Engineer: This site on the MH1 domain of the Caenorhabditis elegans Smad protein daf-3 mixes exposed leucines with charged side chains, so a binder must cover greasy surface while satisfying polar neighbors.

The target is: KIVEYLMYYRTLKESELIQLNAYRTKRNRLSLNLVKNNIDREFDQKACESLVKKLKDKKNDLQNLIDVVLSKGTKYTGCITIPRTLDGRLQVHGRKGFPHVVYGKLWRFNEMTKNETRHVDHCKHAFEMKSDMVCVNPYHYEIVIGTMIV

The starting minibinder is: GLFEGDELDPDASDLDKEVILRRKGREVVIYLLPIAEKLFESPEEDDRMYDLLFEALDEMNKAKSFEEIRRIYRKYKRRLRALLREYERERARQ

The two are predicted to dock like this:
Amino acid sequence: KIVEYLMYYRTLKESELIQLNAYRTKRNRLSLNLVKNNIDREFDQKACESLVKKLKDKKNDLQNLIDVVLSKGTKYTGCITIPRTLDGRLQVHGRKGFPHVVYGKLWRFNEMTKNETRHVDHCKHAFEMKSDMVCVNPYHYEIVIGTMIV
Amino acid sequence: GLFEGDELDPDASDLDKEVILRRKGREVVIYLLPIAEKLFESPEEDDRMYDLLFEALDEMNKAKSFEEIRRIYRKYKRRLRALLREYERERARQ
């Protein structure tokens, strides 16, 4: 199933990191926990399902999403767009986030906010452009402020 | 200072606010770690100190405001100092 494929390629989550460091001293575990992200697998699953559903009738965009996620951005893909809401926010599993942040976090960056991102020059529907469609291609955005990546 | 200039953008999304607050909580716990180690002669011998820091991090990860983070900081700073006094009493008894 496409959703299962896309979930397989999401960013490494902190529970997986904890498994790698089992049986370490309390000091080492505290140090690891100081850099971990808050893991919410249920939110991630719902976000992925929501995007796939929105793209079901946009086969080219869905294929572009699969290609860019599976290739980790080495394949060229154009914009992957969804309609922009009135306030620019997406509601997923009871919480609101900006669409490019939700999906950038899901497949590319462990931790990011809207103010830390900048779109690539070839993106035609970046969130900042405030058009009727918003690009959620995770490889059309880069982190501009030095956020820790673990 | 540690809490200087802390303000949440009212236009930030729920998820952005969570990231900002979690980053601050981690910063504050990191700030407590050197103080705790300085207050104890042999930190690796007293798991109670690390248990308190781990509890502080867990509370910080649930905080919903900068005021809550500040309250948790004051709480755990006080608890670390109380633990030091207990350690000193134990050492004096020996």

Analyst: Every structure and binding outcome here is a computational prediction, with no assay behind it.

Engineer: Binder P34, in helix 1, has no steady target contact. What does P34G do?

Analyst: It is predicted to strengthen binding and enters the parent sequence. Glycine makes no steady contact either, but binder L33 now meets target L30. Removing proline may let the helix settle.

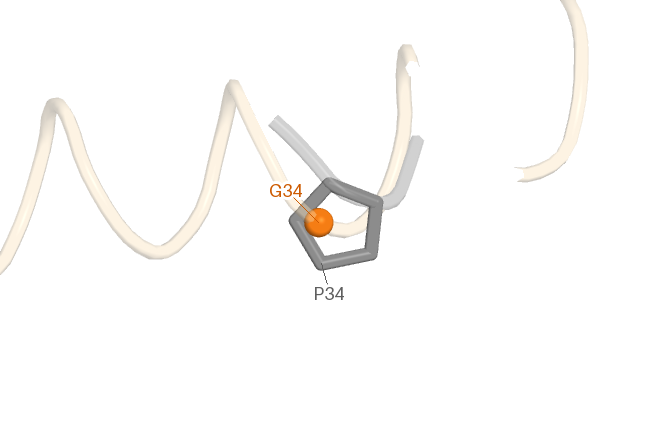
P34G is shown without target neighbors; close-ups color old side chains gray, new ones orange and target residues blue. Each close-up shows one of several predicted models, with close polar atoms joined by dashes; the text goes by what most predictions agree on, which may be fewer bonds.

Engineer: Binder D47, in helix 2, forms a salt bridge with target K26. What about D47Y?

Analyst: Predicted binding is essentially unchanged, so D47 stays. Tyrosine still lies against K26, perhaps offsetting the lost charge pair.

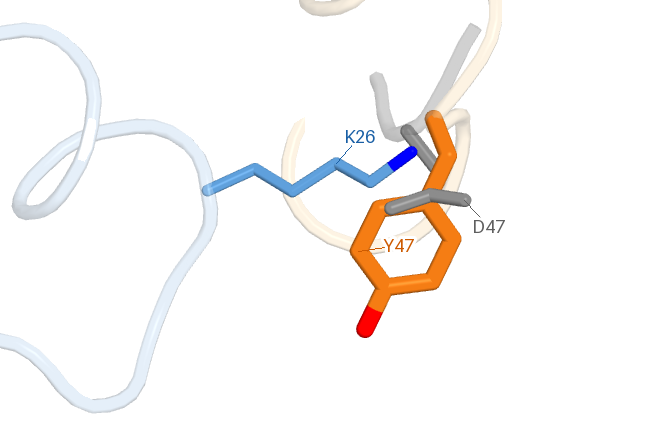
D47Y is shown with target K26.

Engineer: Binder L15, in helix 1, nestles among target F43, R95, K96 and G97. And L15F?

Analyst: The calculation disfavors it. Phenylalanine keeps those neighbors and the backbone hydrogen bond to K96, and adds target V102, but binder D14 stops resting against K96. The ring may crowd this segment.

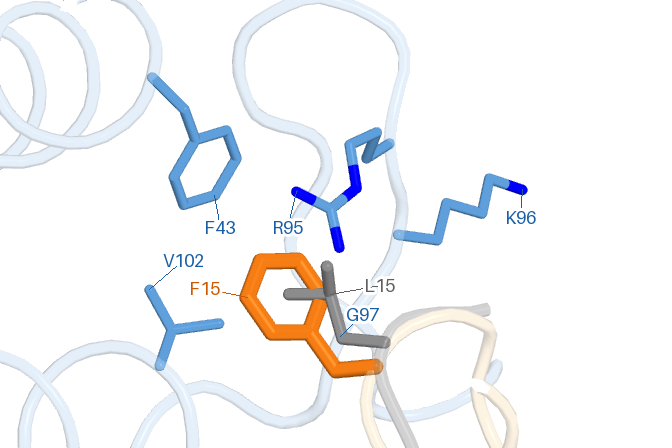
L15F is shown with target F43, R95, K96, G97 and V102.

Engineer: In binder helix 1, E18 pairs with target R95 and I30 touches target L34. What of E18G with I30L?

Analyst: This variant is strongly disfavored by the calculation, and no reliable binding geometry emerges. Glycine removes a charge and may loosen the helix, but neither substitution is isolated.

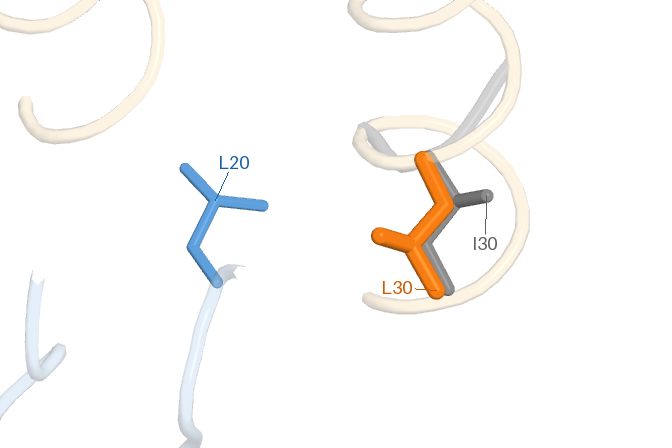
I30L is shown in overlay with target L20.

Engineer: Binder D16 touches target F98 and T113 and hydrogen-bonds to the K114 backbone. How does D16Y fare?

Analyst: It is predicted to weaken binding greatly, leaving the binder's placement uncertain. Tyrosine probably cannot reproduce the short carboxylate's bond to the backbone.

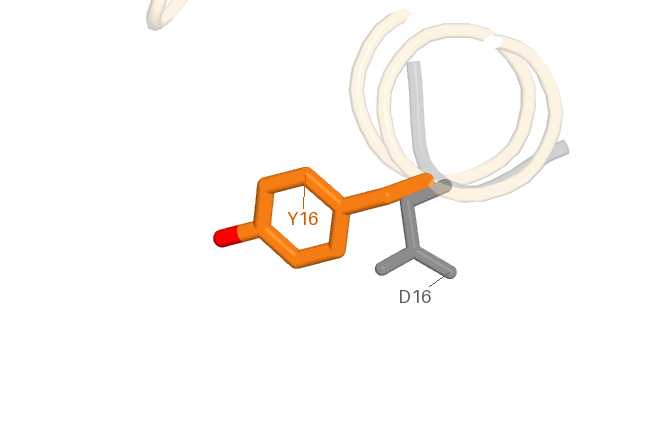
D16Y is shown in overlay, with no target residue near enough to draw.

Engineer: Binder A12, in a loop, only grazes target R89. What about A12Q?

Analyst: The calculation is indifferent, and A12 stays. Glutamine merely brushes target R89, F98 and N115, suggesting a peripheral position.

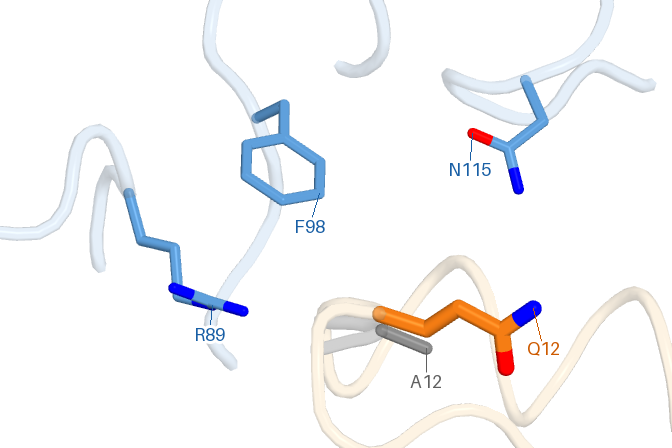
A12Q is shown with target R89, F98 and N115.

Engineer: What does L15Y do to the binder leucine beside target F43 and the R95 to G97 strand?

Analyst: It is predicted to diminish binding. Tyrosine keeps F43 and the backbone bond, but trades packing along the strand for target V101, V102 and K105. It may be too long for leucine's niche.

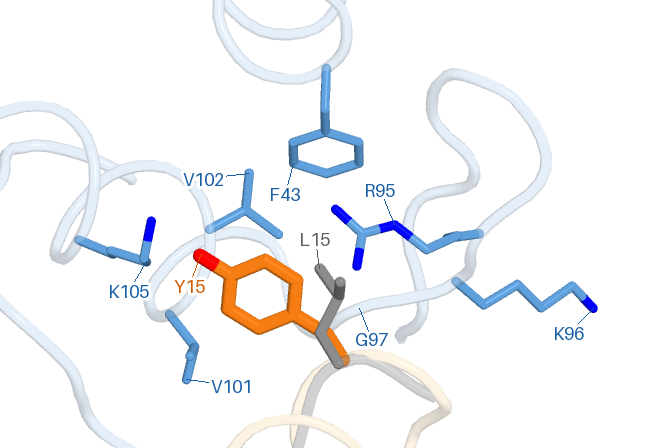
L15Y is shown with target F43, R95 to G97, V101, V102 and K105.

Engineer: Binder D11 hydrogen-bonds through its loop backbone to target R89, while I20 skims target T113. And D11W with I20T?

Analyst: The calculation strongly disfavors the pair and yields no trustworthy complex. Tryptophan might disturb the loop, or threonine helix 1; their effects cannot be separated.

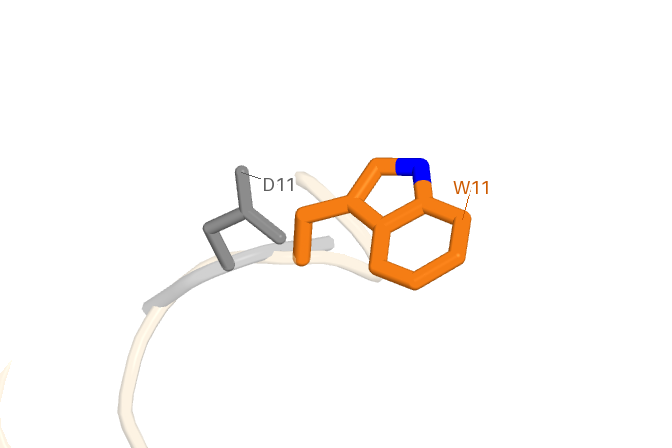
D11W is shown in overlay, with no target residue near enough to draw.

Engineer: Binder V19 touches target E111 and T113, and F54 covers target R29, L30 and N33. What follows from V19W with F54D?

Analyst: Binding is predicted to weaken sharply, with no dependable arrangement of the chains. Crowding by tryptophan or a charge against target L30 could be responsible.

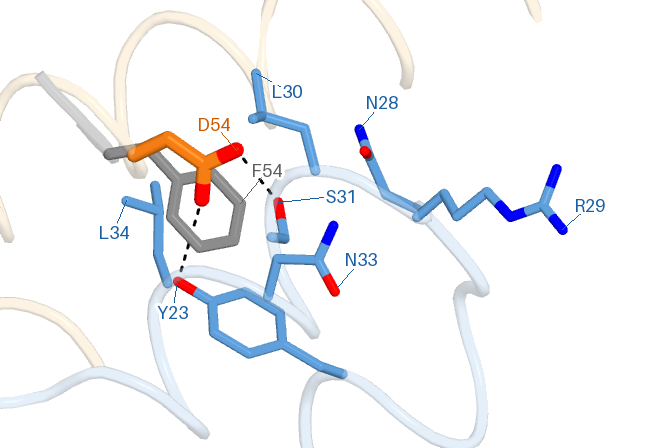
F54D is shown with target residues including R29, L30, N33 and L34.

Engineer: And F54Q alone, at that helix 2 position over target R29, L30 and N33?

Analyst: It is predicted to boost binding and joins the parent sequence. Glutamine keeps contact with L30 and N33 and adds a hydrogen bond to N33. A neutral amide seems to suit this partly polar patch.

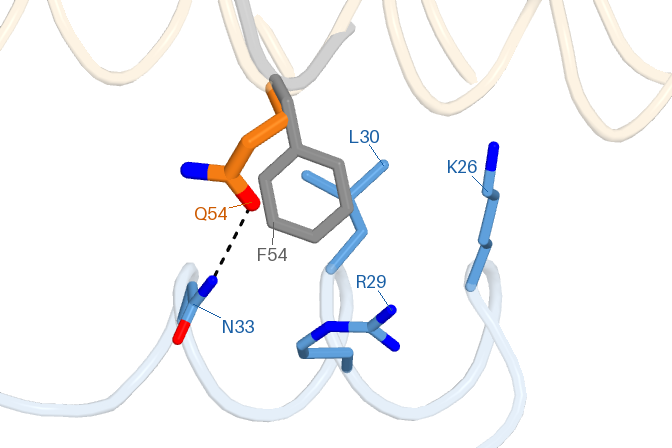
F54Q is shown with target K26, R29, L30 and N33.

Engineer: Binder Y50, in helix 2, lies along target K26 and R27, hydrogen-bonding to R27. What about Y50W?

Analyst: It is disfavored by the calculation. Tryptophan adds target L30 but loses the hydrogen bond, and binder V29 and I30 leave target L34. Its bulk may shift the neighboring helix.

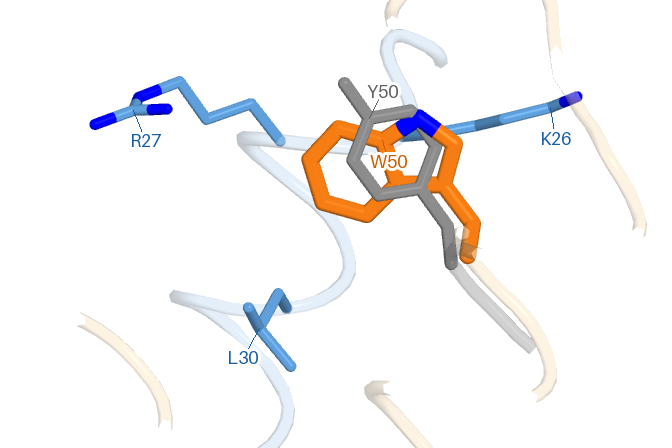
Y50W is shown with target K26, R27 and L30.

Engineer: Binder L15 sits by target F43 and the strand, and Q54 bonds to target N33. What of L15F with Q54N?

Analyst: Together they are predicted to diminish binding greatly. Asparagine still bonds to N33, but phenylalanine moves toward target V101 and K105, and binder D14 loses its hydrogen bonds to target K96. That loss may matter, though Q54N could contribute.

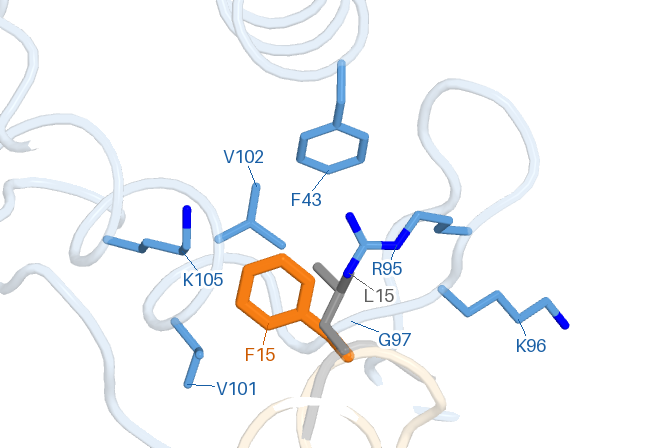
L15F is shown with target F43, R95 to G97, V101, V102 and K105.

Engineer: How does Y50D fare, replacing the binder ring against target K26 and R27?

Analyst: It is predicted to weaken binding. Aspartate leaves both for a salt bridge with target R29, which apparently cannot replace the ring's contacts.

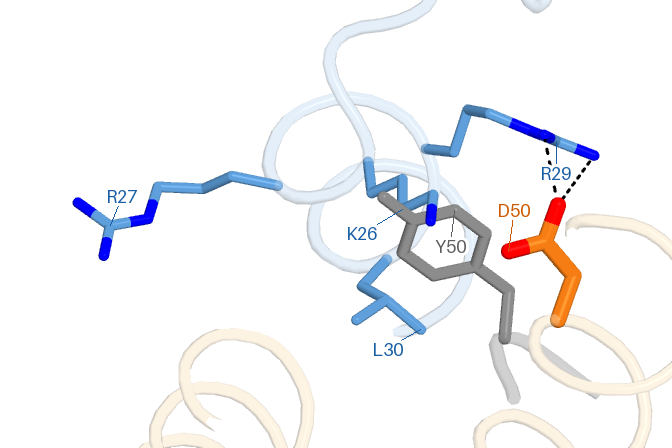
Y50D is shown with target K26, R27, R29 and L30.

Engineer: Binder V19 meets target E111 and T113, while D46 in helix 2 has no steady partner. And V19L with D46L?

Analyst: The calculation favors this variant, and both substitutions enter the parent sequence. L19 touches target E111 and M112, while L46 still lacks steady contact. Longer reach at 19 or a steadier helix 2 could explain it, but neither is isolated.

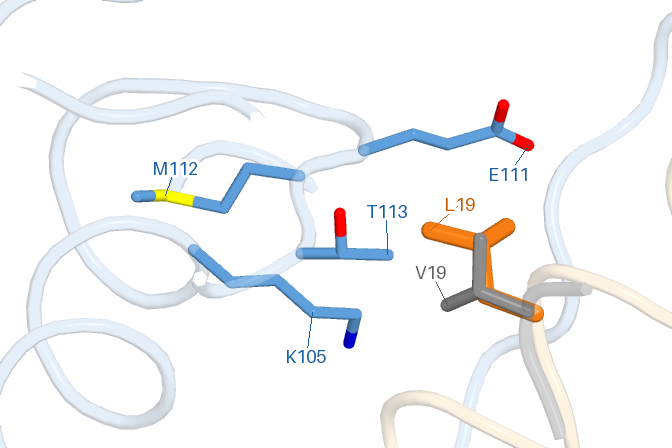
V19L is shown with target K105, E111, M112 and T113.

Engineer: Binder L15 adjoins target F43 and the strand, and R22 grazes target K36 and N38. What about L15Y with R22H?

Analyst: Predicted binding weakens greatly. Tyrosine reaches target V101 and K105, histidine brushes target N37, and binder D14 loses part of its hold on target K96. This fits crowding at 15, although histidine's share is unknown.

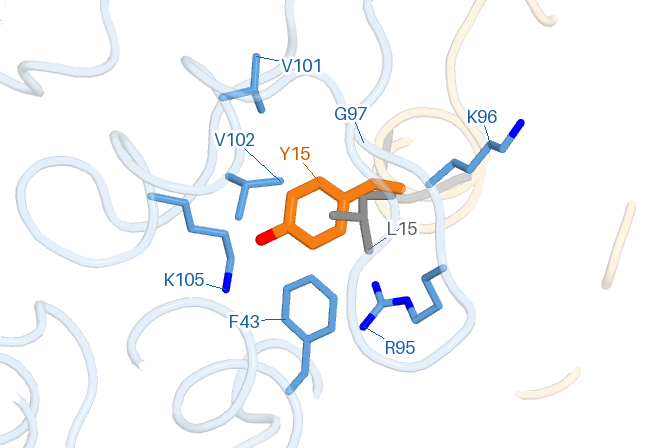
L15Y is shown with target F43, R95 to G97, V101, V102 and K105.

Engineer: Binder R23, in helix 1, forms salt bridges with target E111 and E116. What does R23Y do?

Analyst: It is heavily disfavored by the calculation, with no convincing placement of the binder. Neutral tyrosine presumably cannot satisfy this acidic patch.

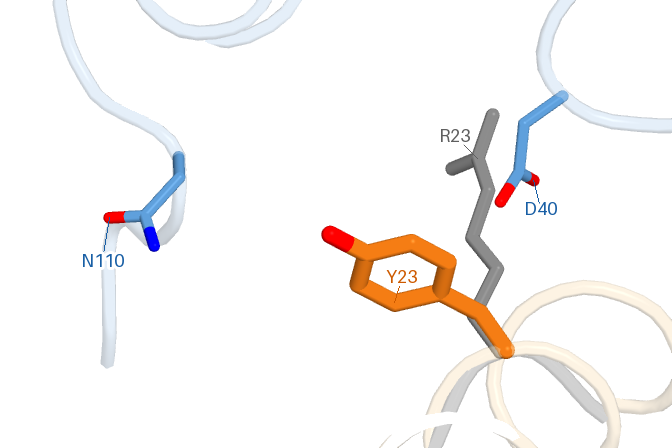
R23Y is shown in overlay with target D40 and N110.

Engineer: Binder Y50 rests on target K26 and R27, and Q54 on target L30 and N33. And Y50L with Q54N?

Analyst: The pair is predicted to diminish binding sharply. Leucine keeps both neighbors and adds target Y23, but asparagine makes only glancing contact, without the N33 hydrogen bond. Shortening both side chains may loosen helix 2's hold.

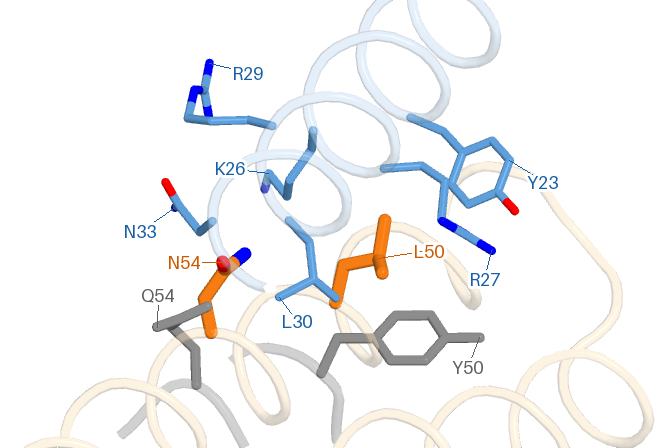
Y50L and Q54N are shown with target Y23, K26, R27, R29, L30 and N33.

Engineer: Binder A12 skims target R89 and F98, while Y50 covers target K26 and R27. What of A12D with Y50S?

Analyst: The calculation disfavors them. Aspartate stays peripheral, and serine keeps both neighbors while bonding to the R27 backbone. Binder R26 stops resting on target L34. Lost ring surface may matter, but the contacts give no clear explanation.

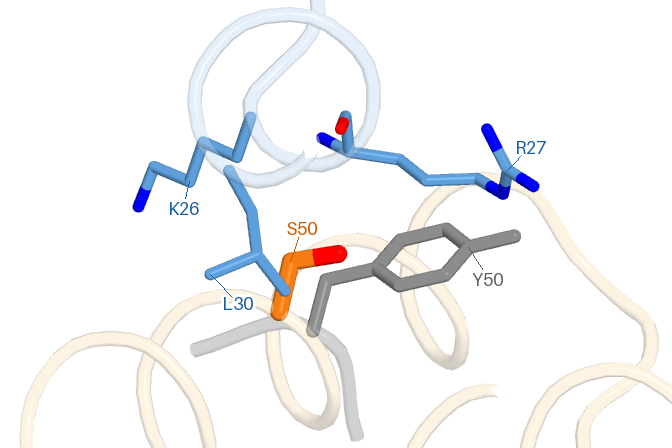
Y50S is shown with target K26, R27 and L30.

Engineer: Which design comes out best overall?

Analyst: The one carrying V19L, P34G, D46L and F54Q. It is strongly favored over the start by the calculation, with moderate confidence in its modelled interface.

Its sequence is: GLFEGDELDPDASDLDKELILRRKGREVVIYLLGIAEKLFESPEELDRMYDLLQEALDEMNKAKSFEEIRRIYRKYKRRLRALLREYERERARQ

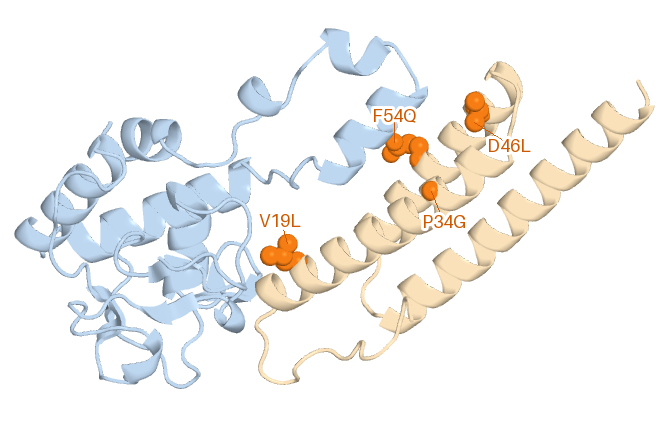
The final complex shows the target in pale blue, the binder in pale orange and substituted side chains as orange spheres.

Engineer: What does this target want from a binder?

Analyst: On binder helix 1, the predictions favor D14 and L15 bonded to the target K96 backbone, a short carboxylate at 16, and arginine at 23 facing target E111 and E116. The favored model also pairs E18 with target R95, sets leucine 19 against target M112, and covers target L30 and L34 with aliphatic side chains. On helix 2, the predictions favor tyrosine at 50 along target K26 and R27, and glutamine at 54 bonding to target N33.

They prefer glycine to proline at binder position 34, and argue against aromatic rings at 15, tyrosine at 16 or 23, and tryptophan or aspartate at 50. Preferences at 18, 19, 30 and 46 are less certain, because they rest on paired substitutions.